# A Three-Helix Minibinder on the IrrE N-terminal-like Domain

The target is the IrrE N-terminal-like domain-containing protein from *Ethanoligenens harbinense*, and the binder is a 71-residue minibinder. Structures and binding outcomes alike are model predictions here, so experiments might show something different.

Target sequence: MTPLEYFLQKAADNGISVYELSLENIQSMIADLKDMDPAICLSSSGIFSSQEAAESMAHELGHFFTGTYYDSPYCANNRGKMEHQANIWMVKELLPVASIRKALKDGCREYWEIAEYCNCTEHLLETAIQIYRQKGLL

Starting binder sequence: MTEEEKKLLKELQPFVEKVFATGLNPSEEDMEKFRSEIPYLKDKTNEEMIEIAQEALKAMKKYEGKPLVKN

Modelled complex:
């Protein structure tokens, strides 16, 4: 079971359609319009690995589950805070702090060692460590 | 879809991406920029432009989308 397969199944279990589109300026987006099922769109031109696709899926699912994709044109523009909440969800799902602690306990020291141990990208690991340090968990 | 519809969707695509990247809330500066750059939007209110982006996304998904759910 790959991470991408896991998140594709999680989307399916929640009635979320997943599509590829040739997105030019972003790697992914989620849309929850009144007249269609929620949809995650992944960039066919900007995503080149299953690891990148899984991270994009987890990020958009983070918006779905935290309710931080947009639902009103008149809400205050706090996009950075909404992205941070989606990233917190993604990190907790993909890289629980216990997984990082176990890698460290087992002797991993470099980012690439921890990422390999946890089967994640180094980008995801960097994001997770930043979040967990900010929360005082590392 | 017609060639005219394909051309319009291509013109709208950067605006559609901005709309959904900002959670249906692009800055007023971006709204004016796209209104000036995209002839179809020239005479539209902000509310009309957001509705157009939503309809454009539906069309992009229907016409150009490739579902990842296999079978």
């Amino acid at each position: 079971m790959t991470p991408l397969e896991y998140f594709l199944q999680k989307a399916a279990d929640n009635g979320i359609s997943v599509y590829e589109l040739s997105l030019e300026n972003i790697q992914s987006m989620i849309a929850d319009l009144k007249d269609m099922d929620p949809a995650i769109c992944l960039s066919s031109s900007g995503i080149f690995s299953s690891q990148e696709a899984a991270e994009s899926m987890a990020h958009e699912l983070g918006h779905f589950f935290t309710g931080t994709y947009y639902d009103s044109p008149y809400c205050a523009n706090n996009r950075g805070k909404m992205e941070h909440q989606a990233n917190i969800w993604m990190v907790k799902e993909l890289l629980p702090v216990a997984s990082i602690r176990k890698a460290l306990k087992d002797g991993c020291r470099e980012y690439w060692e921890i990422a390999e141990y946890c089967n994640c990208t180094e980008h995801l690991l960097e994001t997770a460590i930043q979040i967990y340090r900010q929360k005082g968990l590392l | 879809m017609t060639e005219e519809e394909k051309k319009l969707l291509k013109e709208l695509q950067p605006f559609v991406e901005k709309v959904f990247a900002t959670g249906l809330n692009p800055s007023e500066e971006d709204m004016e920029k796209f209104r000036s750059e995209i002839p179809y939007l020239k005479d539209k209110t902000n509310e009309e432009m957001i509705e157009i982006a939503q309809e454009a996304l539906k069309a992009m998904k229907k016409y150009e989308g490739k579902p990842l759910v296999k079978n």

The surface that the binder covers has three parts. An edge strand, Ser17 to Leu21, offers its backbone for pairing. Beside it lies a greasy patch that includes Met29, Ala31, Leu33, Met36 and Ala39. Around these run loops rich in polar groups: Ser22 to Ile26, Lys34 to Asp37, and the stretch near Tyr70.

The starting design meets each part with a different element. Its helix 1 sets Glu17 against the target's 22–26 loop and Phe20 against the greasy patch. Helix 3 lays Gln54, Lys58 and Lys61 over Leu33, Met36 and their neighbors. A short C-terminal strand, with Lys66 and Leu68, pairs with the target's edge strand.

1. Step 1 applies S27P/K66R, one mutation in a loop and one on the binder's strand. The S27P/K66R variant shows better predicted binding and becomes the current lead. Residue 27 has no steady target contact before or after. Arg66 keeps the backbone pairing with target Glu20 that Lys66 made, and it keeps the positive charge. The contacts therefore do not explain the gain, and the two mutations are not separated.

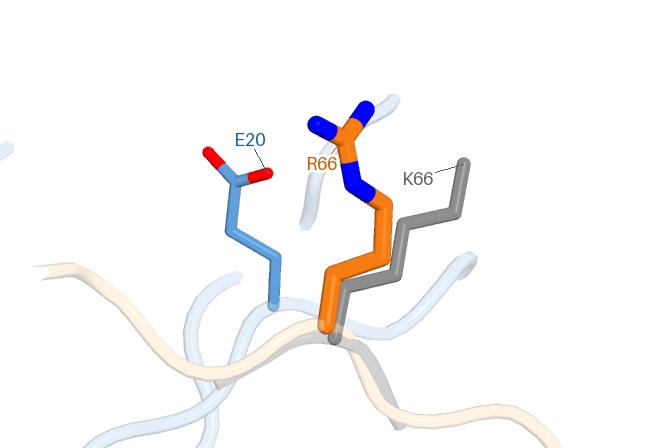
Close-up of K66R beside target Glu20, with the old side chain in gray, the new one in orange and the target in blue. Throughout, dashed lines are the polar contacts of just the one model drawn; some don't hold up in repeat predictions, and the text doesn't count them.

2. Step 2 applies E64Y, near the end of helix 3. E64Y is predicted to make binding stronger, and it is carried forward. Both Glu64 and Tyr64 only graze target Glu20 and Leu21, while the binder's Pro67 loses its contact with Tyr19. One possible reason is that removing a negative charge close to the acidic Glu20 eases repulsion.

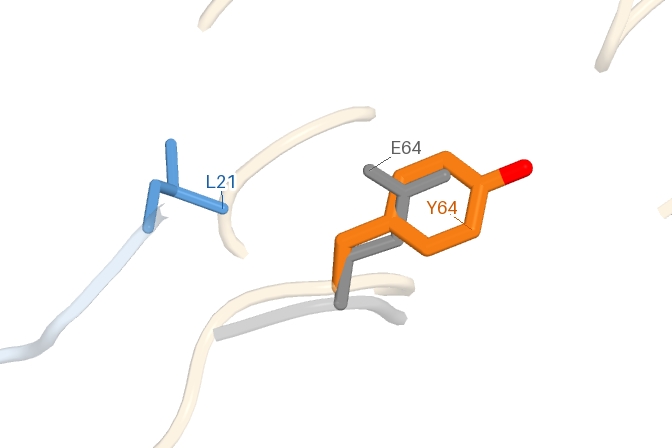
Close-up of E64Y near target Leu21.

3. Step 3 applies Q54N/R66M, on helix 3 and the strand. Set against the current lead, the variant is predicted to be inferior in binding, and the lead stands. Asn54 still rests on target Leu33, Met66 still pairs with Glu20 through its backbone, and Pro67 regains Tyr19. What disappears is the positive charge near acidic Glu20, a plausible cost, though Q54N may share the blame.

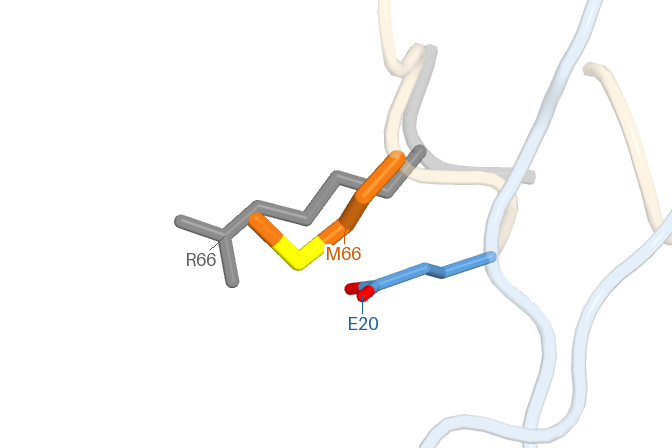
Close-up of R66M beside target Glu20.

4. Step 4 applies E17D/A21L, both on helix 1. Checked in silico, the pair looks like a large downgrade, and the lead is kept. In the lead, Glu17 lies against target Leu23, Glu24 and Ile26, and its side chain hydrogen-bonds to the backbone of Glu24 and Asn25 and to the Asn25 side chain. Ala21 grazes Ile26. The variant yields no trustworthy placement on the target, so its contacts cannot be read. Aspartate keeps the charge but is shorter, which may cost it this reach; the larger Leu21 could also contribute.

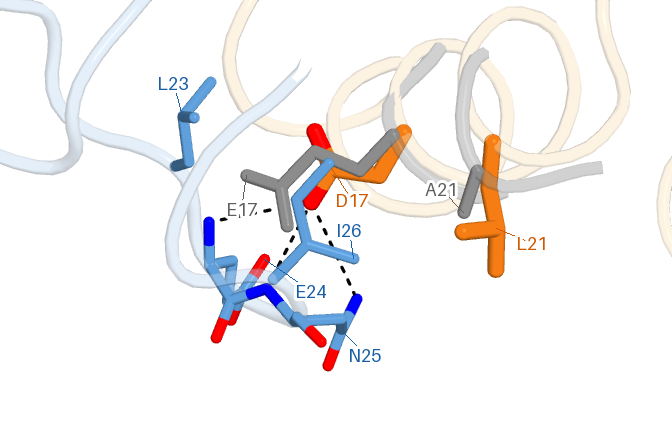
Close-up of E17D and A21L near target Leu23, Glu24, Asn25 and Ile26.

5. Step 5 applies Q54E, on helix 3. Applied to the current lead, Q54E is predicted to favor binding, and it becomes part of the lead. Glu54 covers target Leu33 just as Gln54 did. Elsewhere, the binder's Lys70 settles against the target's Glu5, a pairing of opposite charges. Nothing in these contacts shows directly what the new negative charge at 54 contributes.

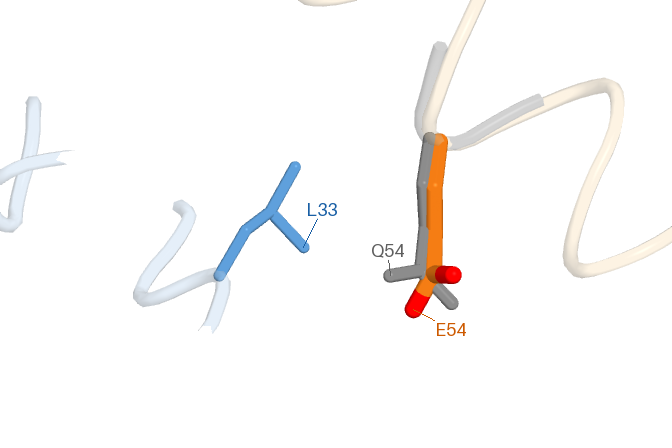
Close-up of Q54E at target Leu33.

6. Step 6 applies E17T/R66A, on helix 1 and the strand. Against the current lead, this is predicted to leave a much poorer binder, and the lead is unchanged. Before the change, Glu17 holds the 23–26 loop by packing and by hydrogen bonds to its backbone, while Arg66 pairs with Glu20 and forms a salt bridge to it. Afterward no dependable pose emerges. Both mutations remove charge and length from residues that use them, but their shares cannot be divided.

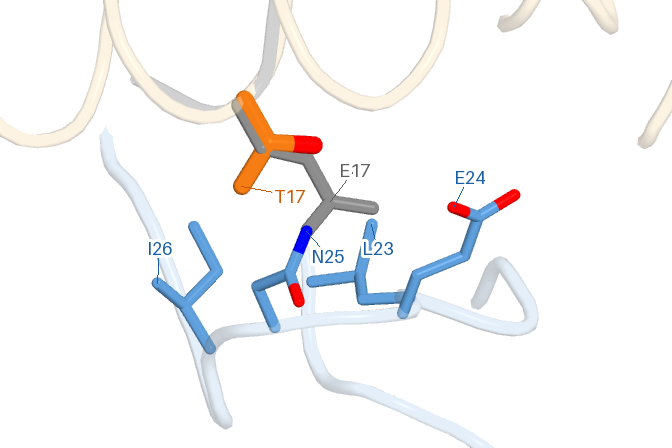
Close-up of E17T, laid onto the earlier design's pose, near target Leu23, Glu24, Asn25 and Ile26.

7. Step 7 applies K58R, on helix 3. The K58R variant shows poorer predicted binding and is not adopted. Lys58 covers target Leu33 and Met36 and forms a salt bridge with Asp35. Arg58 keeps the packing but exchanges the salt bridge for a hydrogen bond to the backbone of Lys34. Nearby, Lys61 loses Ala39 and gains a hydrogen bond to Ser17, and Leu57 gains Met29. With gains and losses so mixed, the contacts leave the result unexplained.

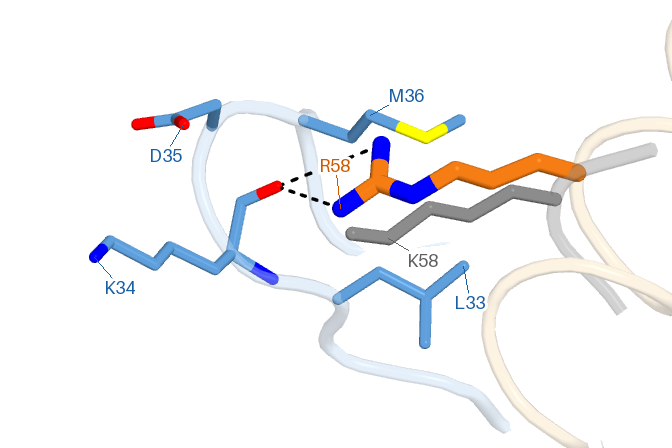
Close-up of K58R near target Leu33, Lys34, Asp35 and Met36.

8. Step 8 applies R66F alone, on the strand. R66F is predicted to make binding much weaker, and the lead remains. Phe66 retains the backbone pairing with target Glu20 but loses Arg66's salt bridge to it. Pro67 gains Tyr19, and Lys70 loses Glu5. With no second mutation to share the effect, the likely reason is that an uncharged aromatic ring cannot replace a positive charge beside Glu20.

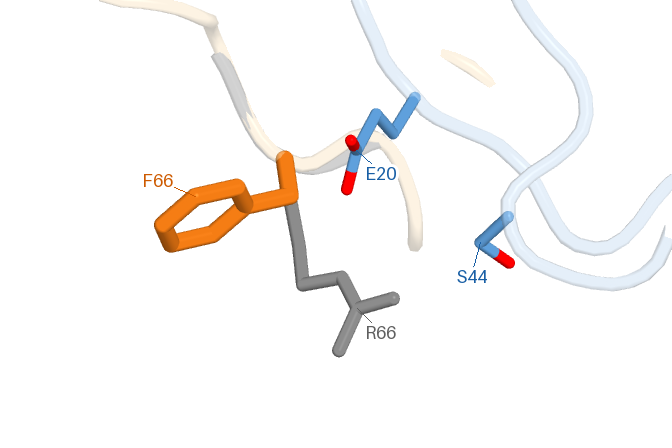
Close-up of R66F near target Glu20 and Ser44.

9. Step 9 applies K61L/P67I, on helix 3 and the strand. Set against the current lead, the variant is predicted to be superior in binding, and it becomes the new lead. Lys61 had lain across target Tyr19, Met36 and Ala39; Leu61 rests on Tyr19 and Cys41. Ile67 now packs against Tyr19, which Pro67 only grazed, and Leu57 reaches Met29 and Leu33. Greasy side chains probably suit this largely nonpolar area better, though the two mutations are not separated. Lys58 also trades Asp35 for the backbone of Lys34, as Arg58 did in step 7, so that trade alone does not doom a design.

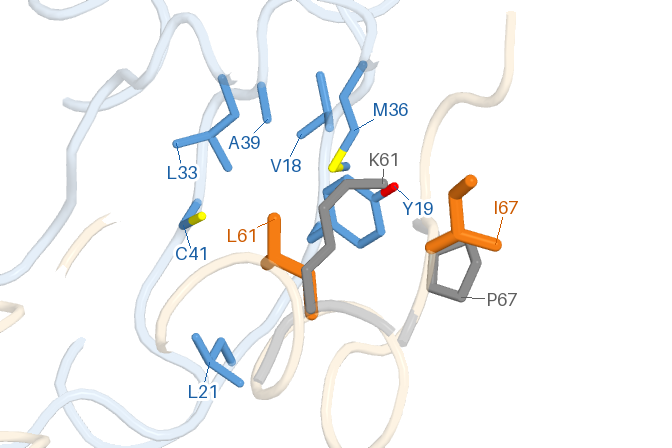
Close-up of K61L and P67I near target Val18, Tyr19, Leu21, Leu33, Met36, Ala39 and Cys41.

10. Step 10 applies L24E/V69M, in a loop and on the strand. Checked in silico, it looks like a binder downgrade, and the lead holds. Leu24 packs on target Tyr70; Glu24 instead turns to Arg79, hydrogen-bonding to its backbone. Met69 preserves Val69's packing and its pairing with Val18. Ala21's backbone hydrogen bond to Arg79 and Asn71's hydrogen bond to the backbone of Ile16 are lost. Giving up a greasy contact with an aromatic ring may hurt, but V69M is not ruled out as a cause.

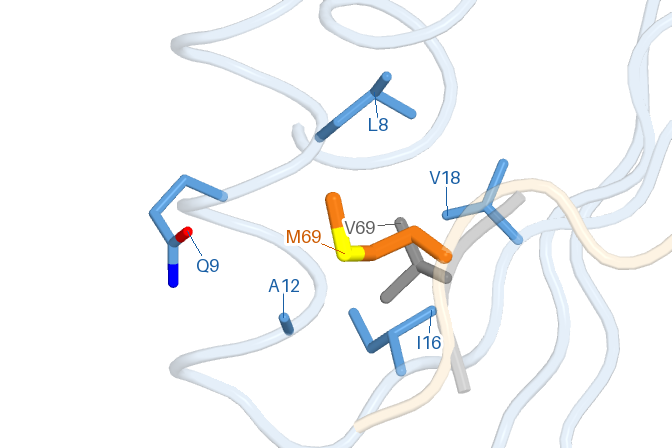
Close-up of V69M near target Leu8, Gln9, Ala12, Ile16 and Val18.

11. Step 11 applies F20Y, on helix 1. Applied to the current lead, F20Y is predicted to be binding-neutral, and Phe20 stays. Tyr20 still covers target Met29 and Ala31 but lets go of Leu33, as does Leu57. Meanwhile Lys10 forms a salt bridge with the target's Glu24. The aromatic ring is common to both versions, which may be why the added hydroxyl is tolerated.

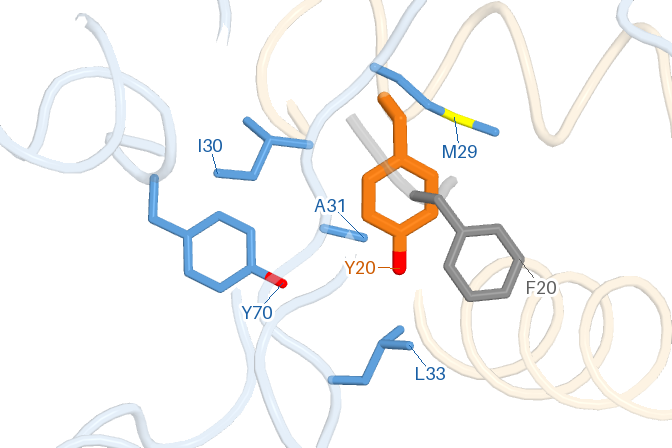
Close-up of F20Y near target Met29, Ile30, Ala31, Leu33 and Tyr70.

12. Step 12 applies L61F/L68V, on helix 3 and the strand. Against the current lead, it is predicted to leave a poorer binder, and the lead is retained. Phe61 spreads further than Leu61, adding target Leu21, Leu33, Met36 and Ala39 to Tyr19 and Cys41. Val68 keeps its pairing with Val18 and adds Leu8. Wider contact evidently does not guarantee a better prediction; the bulkier ring may fit less comfortably, but L68V could equally be responsible.

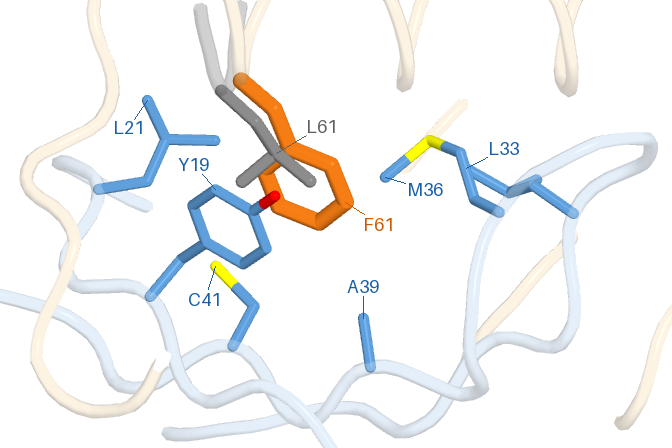
Close-up of L61F near target Tyr19, Leu21, Leu33, Met36, Ala39 and Cys41.

13. Step 13 applies R66M/K70Y, at the binder's C-terminal end. The R66M/K70Y variant shows poorer predicted binding and is set aside. Met66 keeps the backbone pairing but loses the salt bridge to target Glu20. The binder's new Tyr70 hydrogen-bonds to Glu5 and packs on Leu8, while neighboring Val69 gives up Leu8, Ala12 and its backbone pairing with Val18. Lost charge at 66 is again a plausible cost, alongside this disturbance of the strand.

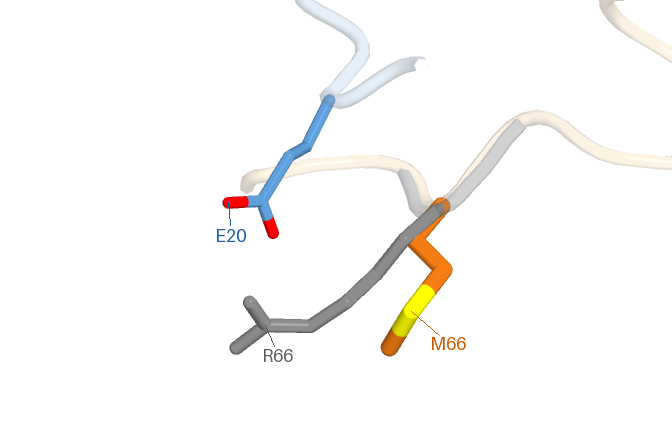
Close-up of R66M beside target Glu20.

14. Step 14 applies E17K/R66M, on helix 1 and the strand. The pair is predicted to make binding much weaker, and the lead stays. Glu17's packing and hydrogen bonds to the 23–26 loop, and Arg66's salt bridge to Glu20, have no readable successors, because the model finds no reliable pose. R66M came with smaller losses in steps 3 and 13, so the charge reversal at 17 is a reasonable suspect, but not an isolated one.

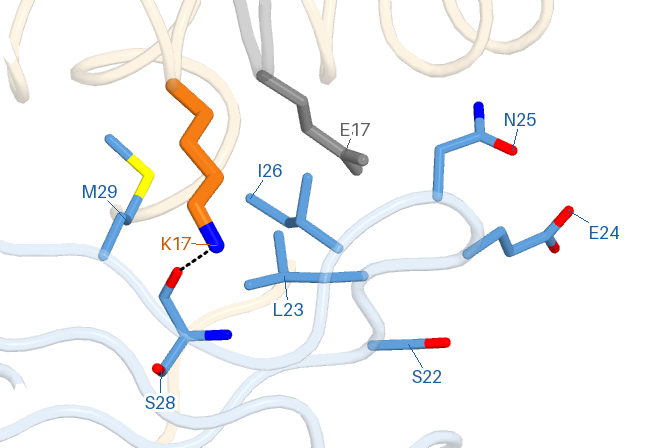
Close-up of E17K near target Ser22, Leu23, Glu24, Asn25, Ile26, Ser28 and Met29.

15. Step 15 applies F34Y, on helix 2. Set against the current lead, its binding is predicted to be indistinguishable, and the lead keeps Phe34. Neither side chain has a steady contact with the target, so a small change in polarity here has little direct route to the interface.

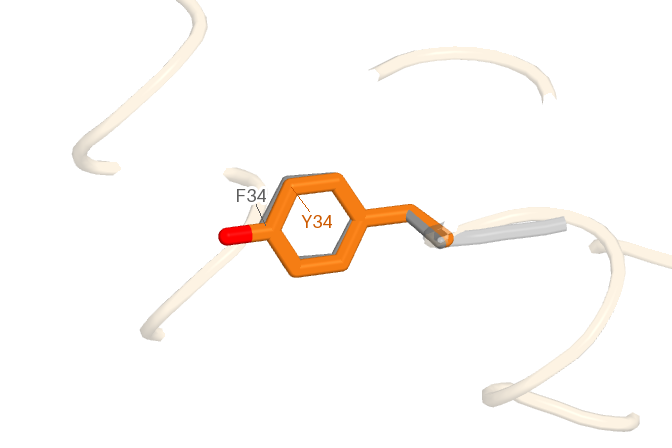
Close-up of F34Y, with no target residue close enough to be drawn.

16. Step 16 applies P39S, in a loop. Checked in silico, it looks like a wash, and Pro39 is kept. Proline and serine differ in polarity, but both sit clear of the target, which fits the absence of a predicted effect.

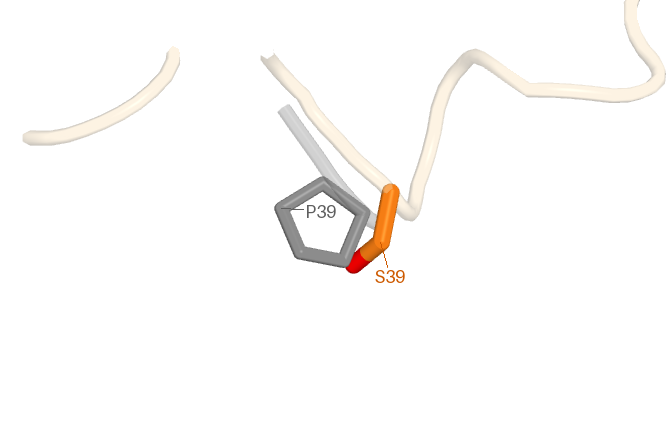
Close-up of P39S, with no target residue close enough to be drawn.

17. Step 17 applies E17Q/F20V, both on helix 1. Applied to the current lead, the pair is predicted to disfavor binding, and it is not taken up. Gln17 hydrogen-bonds to the backbone of target Ser22 and Glu24 but loses Asn25, Leu23 and Ile26. Val20 touches Ile26 and Met29 but no longer Ala31 or Leu33. Gln13 also loses its hold on Ser22 and Glu24. The smaller, nonaromatic Val20 may cover the greasy patch less well, with E17Q a possible partner in the loss.

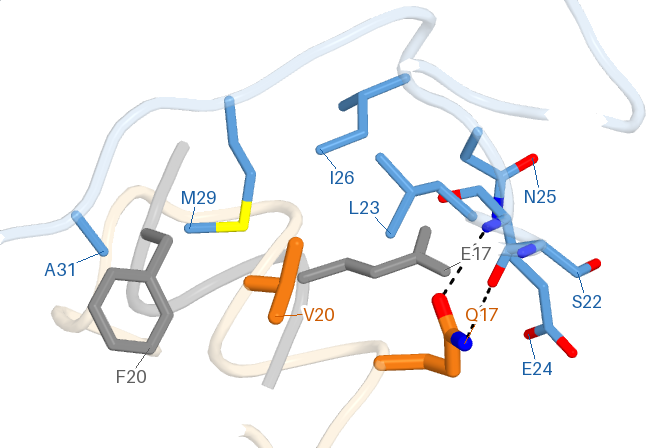
Close-up of E17Q and F20V near target Ser22, Leu23, Glu24, Asn25, Ile26, Met29 and Ala31.

The best design overall is the lead established in step 9, which is predicted to bind far better than the starting design. It carries S27P, Q54E, K61L, E64Y, K66R and P67I.

Final binder sequence: MTEEEKKLLKELQPFVEKVFATGLNPPEEDMEKFRSEIPYLKDKTNEEMIEIAEEALKAMLKYYGRILVKN

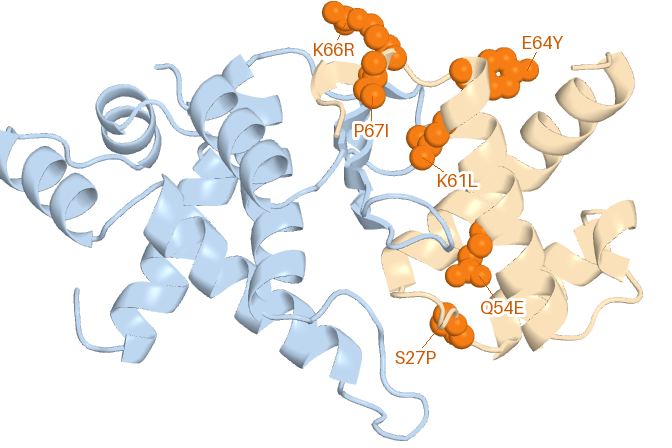
The whole final complex, with the target in pale blue, the binder in pale orange and the side chains that differ from the start as orange spheres.

## What this target wants from a binder

The predictions favor a binder that pairs with the target's edge strand, grips the 22–26 loop and covers the greasy patch between them. On the strand, position 66 wants a positive charge beside Glu20. Phenylalanine alone is far worse there, and methionine and alanine appear only in losing combinations. Backbone pairing persists without the charge, so pairing is not enough. Isoleucine at 67 sits well on Tyr19, though it arrived together with Leu61.

On helix 1, glutamate at 17 is the favored grip on the loop. Aspartate, threonine, lysine and glutamine all accompany losses, always with a second mutation. Position 20 accepts either phenylalanine or tyrosine, while valine is doubtful. Leucine at 24 suits Tyr70 better than glutamate appears to, again with a partner mutation in play.

On helix 3, the predictions favor glutamate at 54, lysine rather than arginine at 58, and leucine at 61, with phenylalanine at 61 less promising. Tyrosine is preferred to glutamate at 64, near Glu20. Positions 34 and 39, away from the target, tolerate the changes tried. The main things to avoid are stripping the charge from 66, disturbing Glu17, and assuming that more contact means better binding.